Engineer: The target is the flagellar assembly factor FliW from an Armatimonadota bacterium: MRVETTRFGPLEIEEATVLYLDRGLLGFGQYHRYVLLQSDENSPFRWLQCLDEPSLAFVVADPLQWFPDYTVHLSDADAAELELTGPDDAGICVVVTLPSRLEEMTANLLGPIIINVRTRRAAQVVLDDPRYHTRHPLVSGAPQRVPSAA

The starting minibinder is: MSEAEKMLKEFLASVSSLSEEAKEFIIEAYKEGKLGITDKIVKEFLSNPLKREILILFFDQKYFEFNN

Predicted complex (target, then binder):
Amino acid sequence: MRVETTRFGPLEIEEATVLYLDRGLLGFGQYHRYVLLQSDENSPFRWLQCLDEPSLAFVVADPLQWFPDYTVHLSDADAAELELTGPDDAGICVVVTLPSRLEEMTANLLGPIIINVRTRRAAQVVLDDPRYHTRHPLVSGAPQRVPSAA
Amino acid sequence: MSEAEKMLKEFLASVSSLSEEAKEFIIEAYKEGKLGITDKIVKEFLSNPLKREILILFFDQKYFEFNN
Repeated sequence: MRVETTRFGPLEIEEATVLYLDRGLLGFGQYHRYVLLQSDENSPFRWLQCLDEPSLAFVVADPLQWFPDYTVHLSDADAAELELTGPDDAGICVVVTLPSRLEEMTANLLGPIIINVRTRRAAQVVLDDPRYHTRHPLVSGAPQRVPSAA
Repeated sequence: MSEAEKMLKEFLASVSSLSEEAKEFIIEAYKEGKLGITDKIVKEFLSNPLKREILILFFDQKYFEFNN
């Protein structure tokens, strides 16, 4: 199917890849249909592009690449809404905020997007875990690299 | 040309996901001391593979904002 996007122009996507967010995203509850776009196979970032508003897209990332100790415990209500039967059914991504300053880039670990990988139904859920907030810095959470030895 | 400017130009030459216009915009912003792209930032972020990906995303977004 053909999708108009402000950032990428017209795109061809497979209908089977469409994510359906029954409740939408917080602040954007009227938009339900999204697709994950990967501009570079090696990038840790993807774009969550709205199908019905070409200018609406969010940067998302796999939180475990940046925060290895990140843990999601879904409520029974959220798991039932998404028809999840076990942890292998769920994909997870988090919204990344692109600020004016490079070092201020953050991830929303409080409100992950949970995806049923079988049905492509998804929801942004709000966790009940005091460790997580909406603005976790990516720079301080980056995976540890082996320092260059002299 | 400074070491950081040379590093930035060589890095941008290797990035196929950025247009030539975007690369020119970033180099001009760097030379003008804009967008927080300092020599220290260039040297720090280009030394780490994940930080390089953060740079690419940041550069792409700043060029997009410039055009809109």

Analyst: Every structure and binding outcome here is a model's prediction, not a measurement.

Engineer: What does Leu57Phe, in the binder's fourth helix, do?

Analyst: Predicted affinity is lower. Leu57 sits against the target's Phe45, Val59, Leu98 and Met105. The ring reaches target Trp47 but loses Met105, suggesting that shape matters in this hydrophobic pocket.

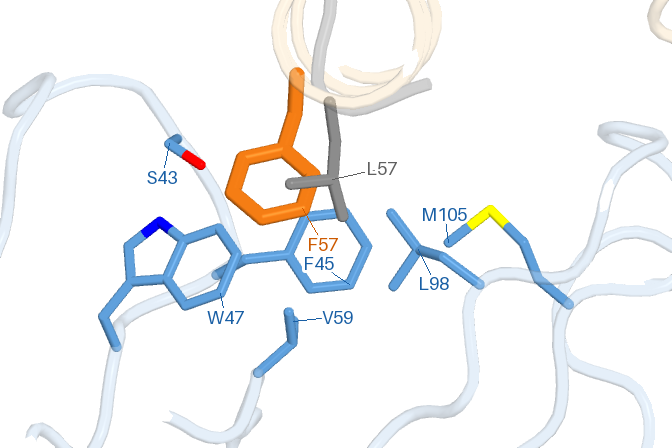
Leu57Phe, old side chain gray and new orange, with target Phe45, Trp47, Val59, Leu98 and Met105 in blue. Throughout, dashed lines are the polar contacts of just the one model drawn; the text counts only contacts that most of the models share.

Engineer: And Ile54Leu + Leu57Phe + Phe58Ala?

Analyst: That mutant is far less likely to bind, by the model, and has no reliable placement. Ile54 originally touches target Phe45, Trp66, Leu102 and Met105, while Phe58 lies along target Ser100 to Leu102. Reshaping both alongside Leu57 probably disrupts the central packing.

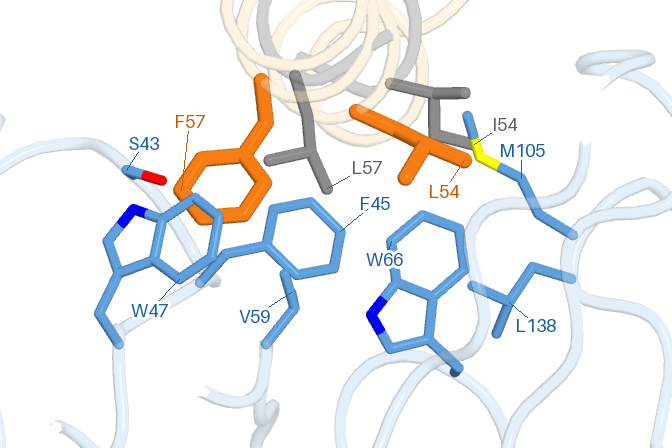
Ile54Leu + Leu57Phe near target Phe45, Trp47, Trp66 and Met105.

Engineer: What about Leu50Ala + Glu53Arg?

Analyst: The calculation strongly disfavors it and settles on no pose. Arginine would remove Glu53's like-charge pairing with target Asp40, but alanine shortens the side chain resting on target Trp66. Either edit could be responsible.

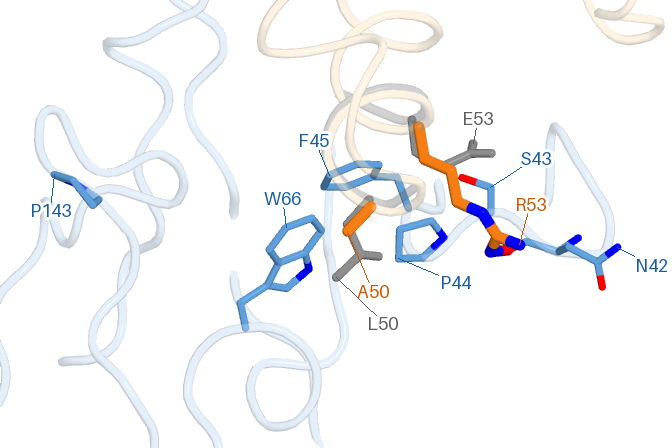
Leu50Ala + Glu53Arg near target Asn42, Pro44 and Trp66.

Engineer: How does Asn48Tyr + Ile54Val fare?

Analyst: Predicted affinity is essentially unchanged, so neither edit is kept. Binder loop position 48 has no lasting target contact either way, and valine, branched like isoleucine, keeps the same hydrophobic partners.

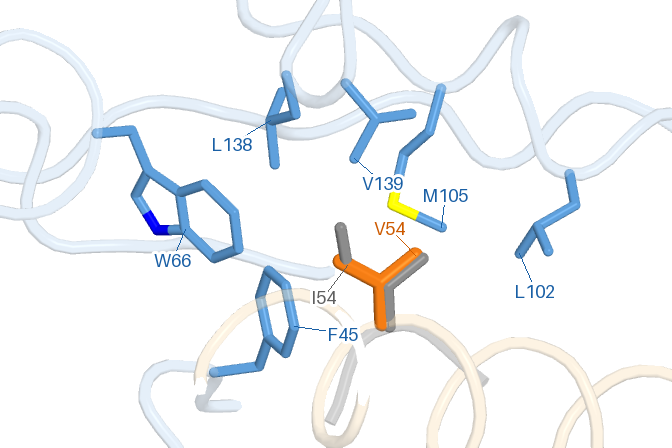
Ile54Val among target Phe45, Trp66, Leu102 and Met105.

Engineer: And Leu57Tyr?

Analyst: It is predicted to bind far worse, with no dependable pose. Phenylalanine costs less here, so the extra penalty may come from burying a hydroxyl among leucine's nonpolar partners.

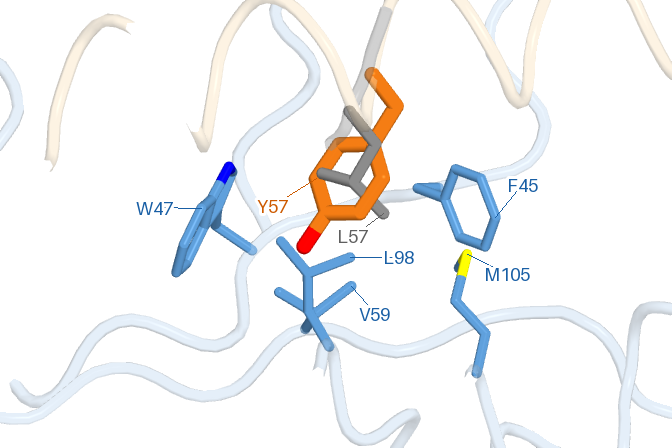
Leu57Tyr with target Phe45, Val59, Leu98 and Met105.

Engineer: What happens with Leu55Pro + Leu57Phe?

Analyst: Predicted affinity falls sharply, and the docking is uncertain. Leu55 touches target Leu102. Proline lacks the backbone hydrogen that a helix interior needs, which probably compounds the cost of Leu57Phe.

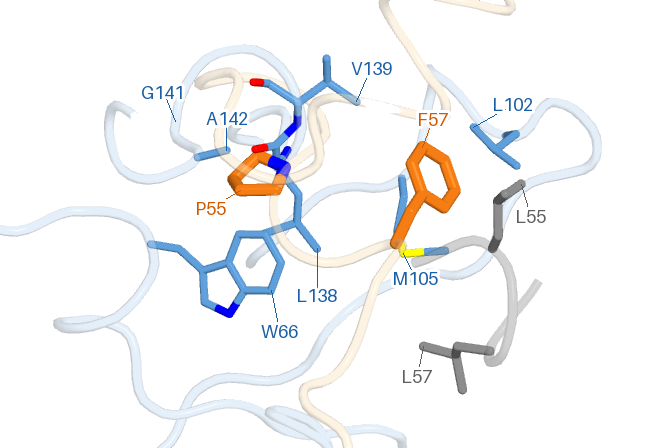
Leu55Pro + Leu57Phe laid onto the earlier pose, near target Trp66, Leu102 and Met105.

Engineer: What about Pro49Leu?

Analyst: The model makes binding much less likely and cannot place the binder with confidence. Pro49 has no stable target partner, so contacts don't explain this. It may help start the binder's fourth helix.

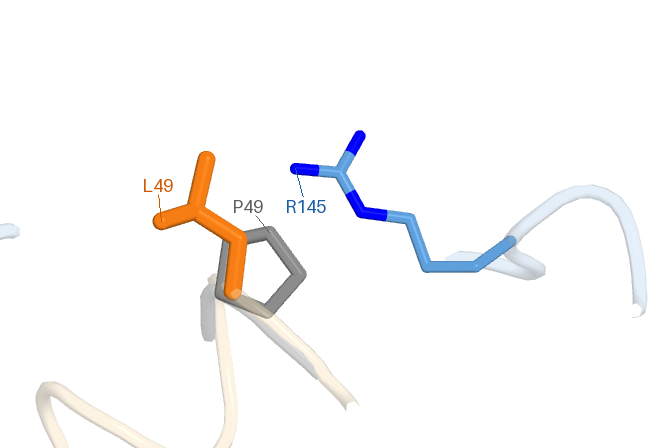
Pro49Leu laid onto the earlier pose, with target Arg145.

Engineer: And Leu57Tyr + Lys62Ile?

Analyst: This mutant is heavily disfavored by the calculation, with no clear pose. Isoleucine cannot replace Lys62's hydrogen bond to the backbone of target Pro99, but Leu57Tyr alone could account for the result.

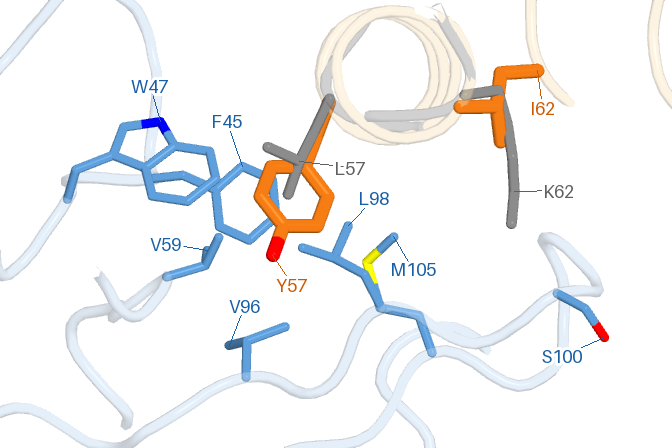
Leu57Tyr + Lys62Ile on the earlier pose, near target Phe45, Leu98 and Ser100.

Engineer: How about Ile41His + Asn48Tyr + Leu57Tyr?

Analyst: Predicted binding is again far worse, and the placement unresolved. Ile41, in the third helix, only grazes target Leu102, and Asn48 has no steady partner, so Tyr57 is the likeliest cause.

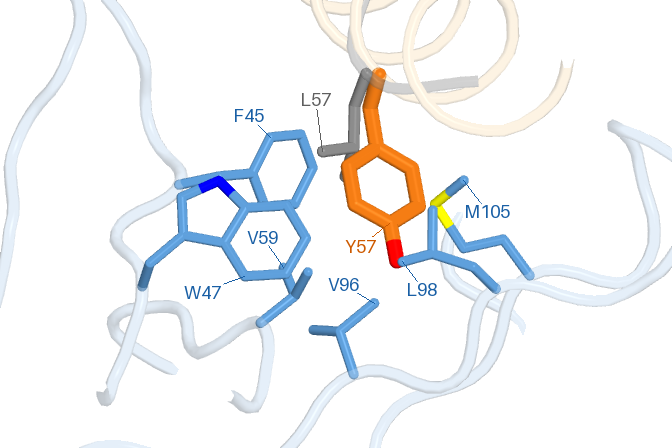
Leu57Tyr on the earlier pose, among target Phe45, Trp47, Val59 and Leu98.

Engineer: What does Ile54Arg do?

Analyst: It lowers predicted affinity greatly and leaves no trustworthy pose. Isoleucine's hydrophobic surroundings probably offer nothing to compensate for a buried charge.

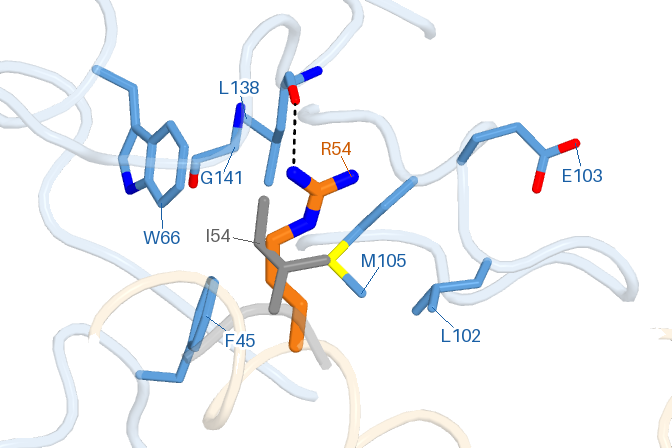
Ile54Arg with target Phe45, Trp66, Leu102 and Met105.

Engineer: And Glu53Gln + Gln61Asn?

Analyst: The calculation favors it, and it becomes the best design so far. Gln53 still rests on target Pro44 but brings no negative charge near target Asp40. The shorter Asn61 keeps the hydrogen bond to target Arg7 and the contact with target Leu98. Relief of repulsion is plausible, though neither edit is tested alone.

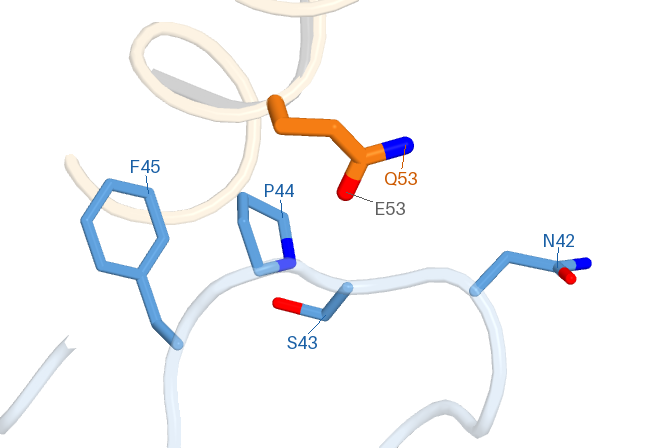
Glu53Gln beside target Asn42, Ser43 and Pro44.

Engineer: From that design, what about Ile41Tyr + Asn61Met?

Analyst: It is predicted to bind much worse. Tyr41 meets target Glu103 and Met61 reaches target Trp47, but the hydrogen bond to target Arg7 disappears. That loss may outweigh the added packing.

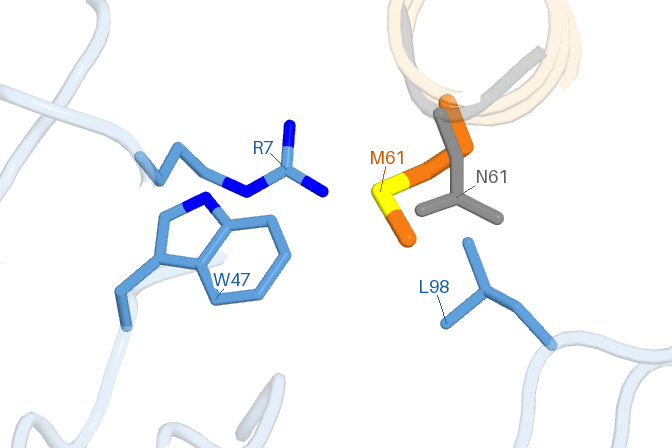
Asn61Met with target Arg7, Trp47 and Leu98.

Engineer: How does Ser14Thr + Phe58Trp + Phe64Lys do?

Analyst: Predicted affinity drops. Binder position 14, in the first helix, makes no consistent contact. Trp58 trades target Arg101 for Met105 and hydrogen bonds to the backbone of target Pro99. Lys64 replaces a ring lying on target Thr6 and Arg7 with a positive charge beside that arginine, a possible source of repulsion.

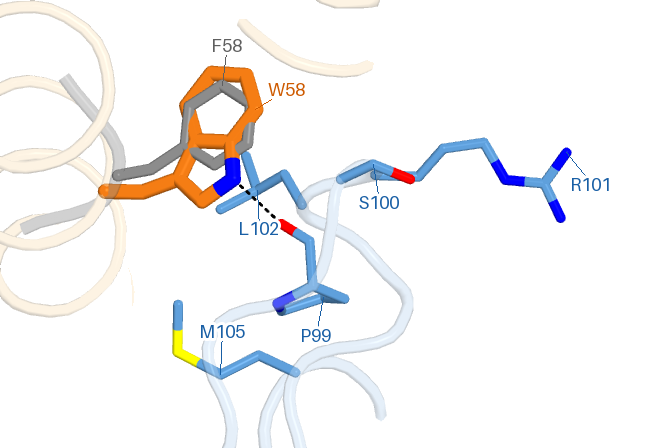
Phe58Trp near target Pro99, Leu102 and Met105.

Engineer: And Leu50Phe?

Analyst: Binding is less likely, by the model. Both side chains lean on target Trp66, and elsewhere binder Ile37 leaves target Leu102. The contacts give no clear explanation.

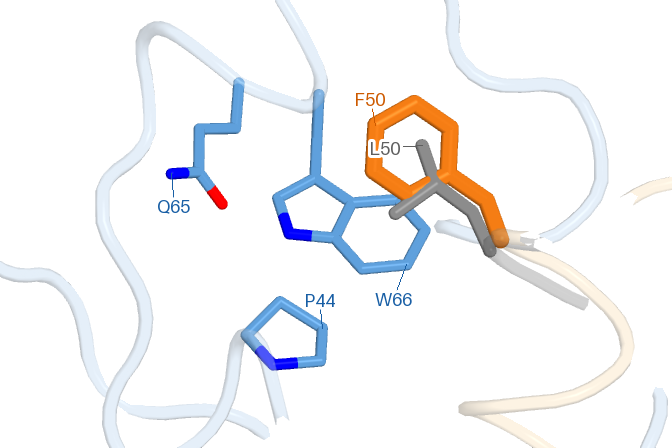
Leu50Phe beside target Pro44, Gln65 and Trp66.

Engineer: What about Lys51Tyr + Phe64Met?

Analyst: The calculation strongly disfavors the pair. Tyr51 gains target Val139, where lysine had no regular partner, while Met64 keeps target Arg7 but loses Thr6. A flat ring may suit that arginine better, though the edits aren't separated.

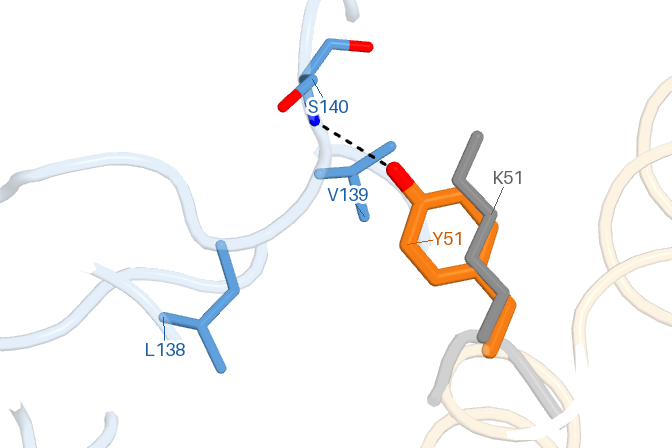
Lys51Tyr near target Leu138, Val139 and Ser140.

Engineer: And Ile54Val + Phe58Leu?

Analyst: Predicted affinity is far lower. Leu58 exchanges target Arg101 for Leu98, and binder positions 37, 54 and 55 all lose target Leu102. Valine is tolerated alongside Asn48Tyr, which points toward the missing Phe58 ring, or to shrinking both residues together.

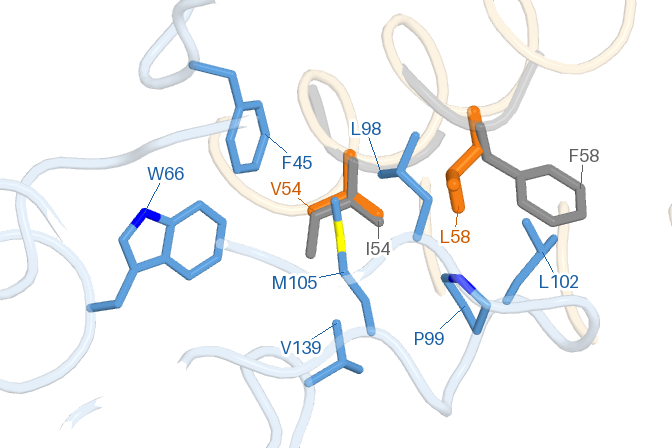
Ile54Val + Phe58Leu with target Phe45, Trp66, Leu98 and Leu102.

Engineer: What does Ile54Met do?

Analyst: This mutant is predicted to bind better and is carried forward. Methionine keeps target Phe45, Trp66 and Met105, gives up Leu102, and extends to Leu138 and Val139. Its longer, flexible chain seems to reach more of the hydrophobic surface without introducing a charge.

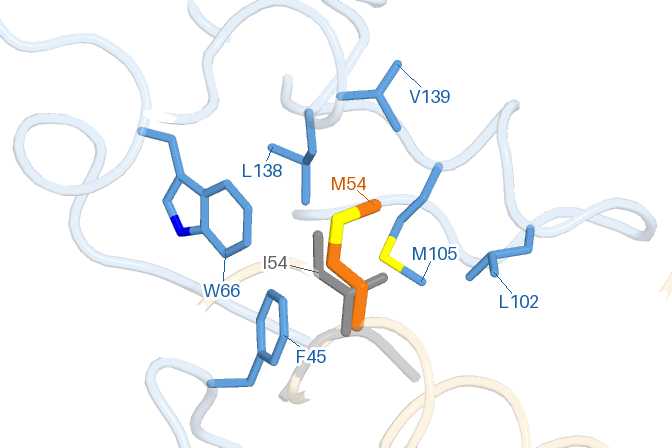
Ile54Met among target Phe45, Trp66, Met105, Leu138 and Val139.

Engineer: And Lys40Arg + Ile41Leu + Glu44Phe?

Analyst: Predicted affinity is higher, and all three are kept. These third-helix positions previously had little or no contact. Now Arg40 meets target Pro143, Leu41 touches target Glu103 and Arg145, and Phe44 lies across target Val139, Gly141, Ala142 and Pro143. Binder Leu55 and Phe58 shed some contacts, but the broader interface probably compensates. No single edit can take the credit.

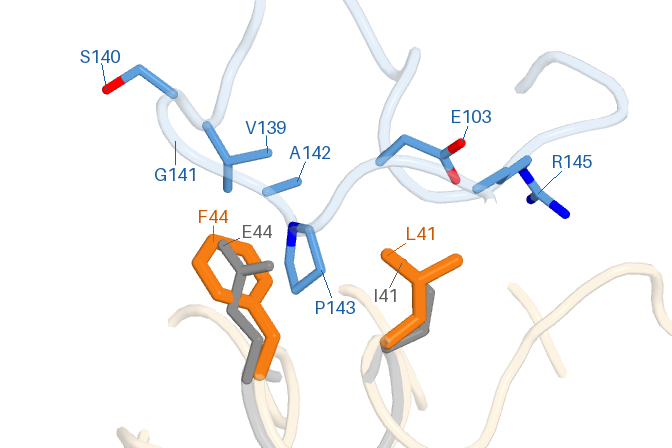
Ile41Leu + Glu44Phe with target Glu103, Val139, Pro143 and Arg145.

Engineer: Which design is best overall?

Analyst: The one carrying Lys40Arg + Ile41Leu + Glu44Phe + Glu53Gln + Ile54Met + Gln61Asn. It is predicted to bind far better than the start, with a confidently modelled interface: MSEAEKMLKEFLASVSSLSEEAKEFIIEAYKEGKLGITDRLVKFFLSNPLKRQMLILFFDNKYFEFNN

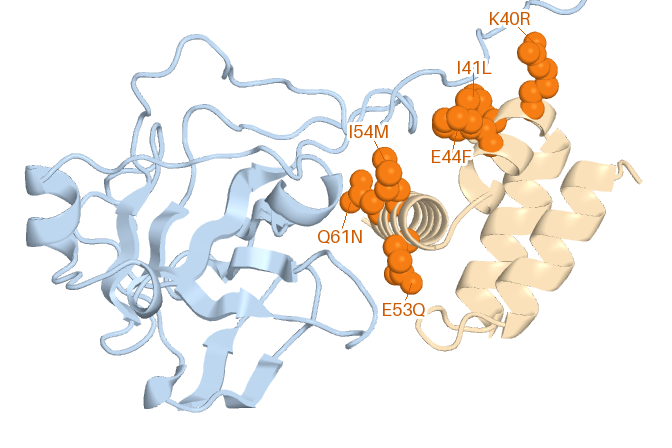
The final complex, target pale blue and binder pale orange, with side chains changed from the start as orange spheres.

Engineer: So what does this target want from a binder?

Analyst: The predictions favor a fourth helix with a well-fitted hydrophobic face: Leu50 on target Trp66, Met54 reaching target Leu138 and Val139, Leu57 in the pocket around target Val59, and Phe58 on target Leu102. Around it, they favor neutral Gln53 by target Pro44, with a hydrogen-bonding residue at 61 and an aromatic ring at 64 facing target Arg7. On the third helix, Arg40, Leu41 and Phe44 together extend coverage to the target's loop from Val139 to Arg145.

The calculation disfavors aromatic rings at binder positions 50 and 57, arginine at 54, and leucine in place of Pro49. On evidence from combined edits only, it also disfavors proline inside the fourth helix, a smaller residue at 58, a nonpolar one at 61, and replacing Phe64.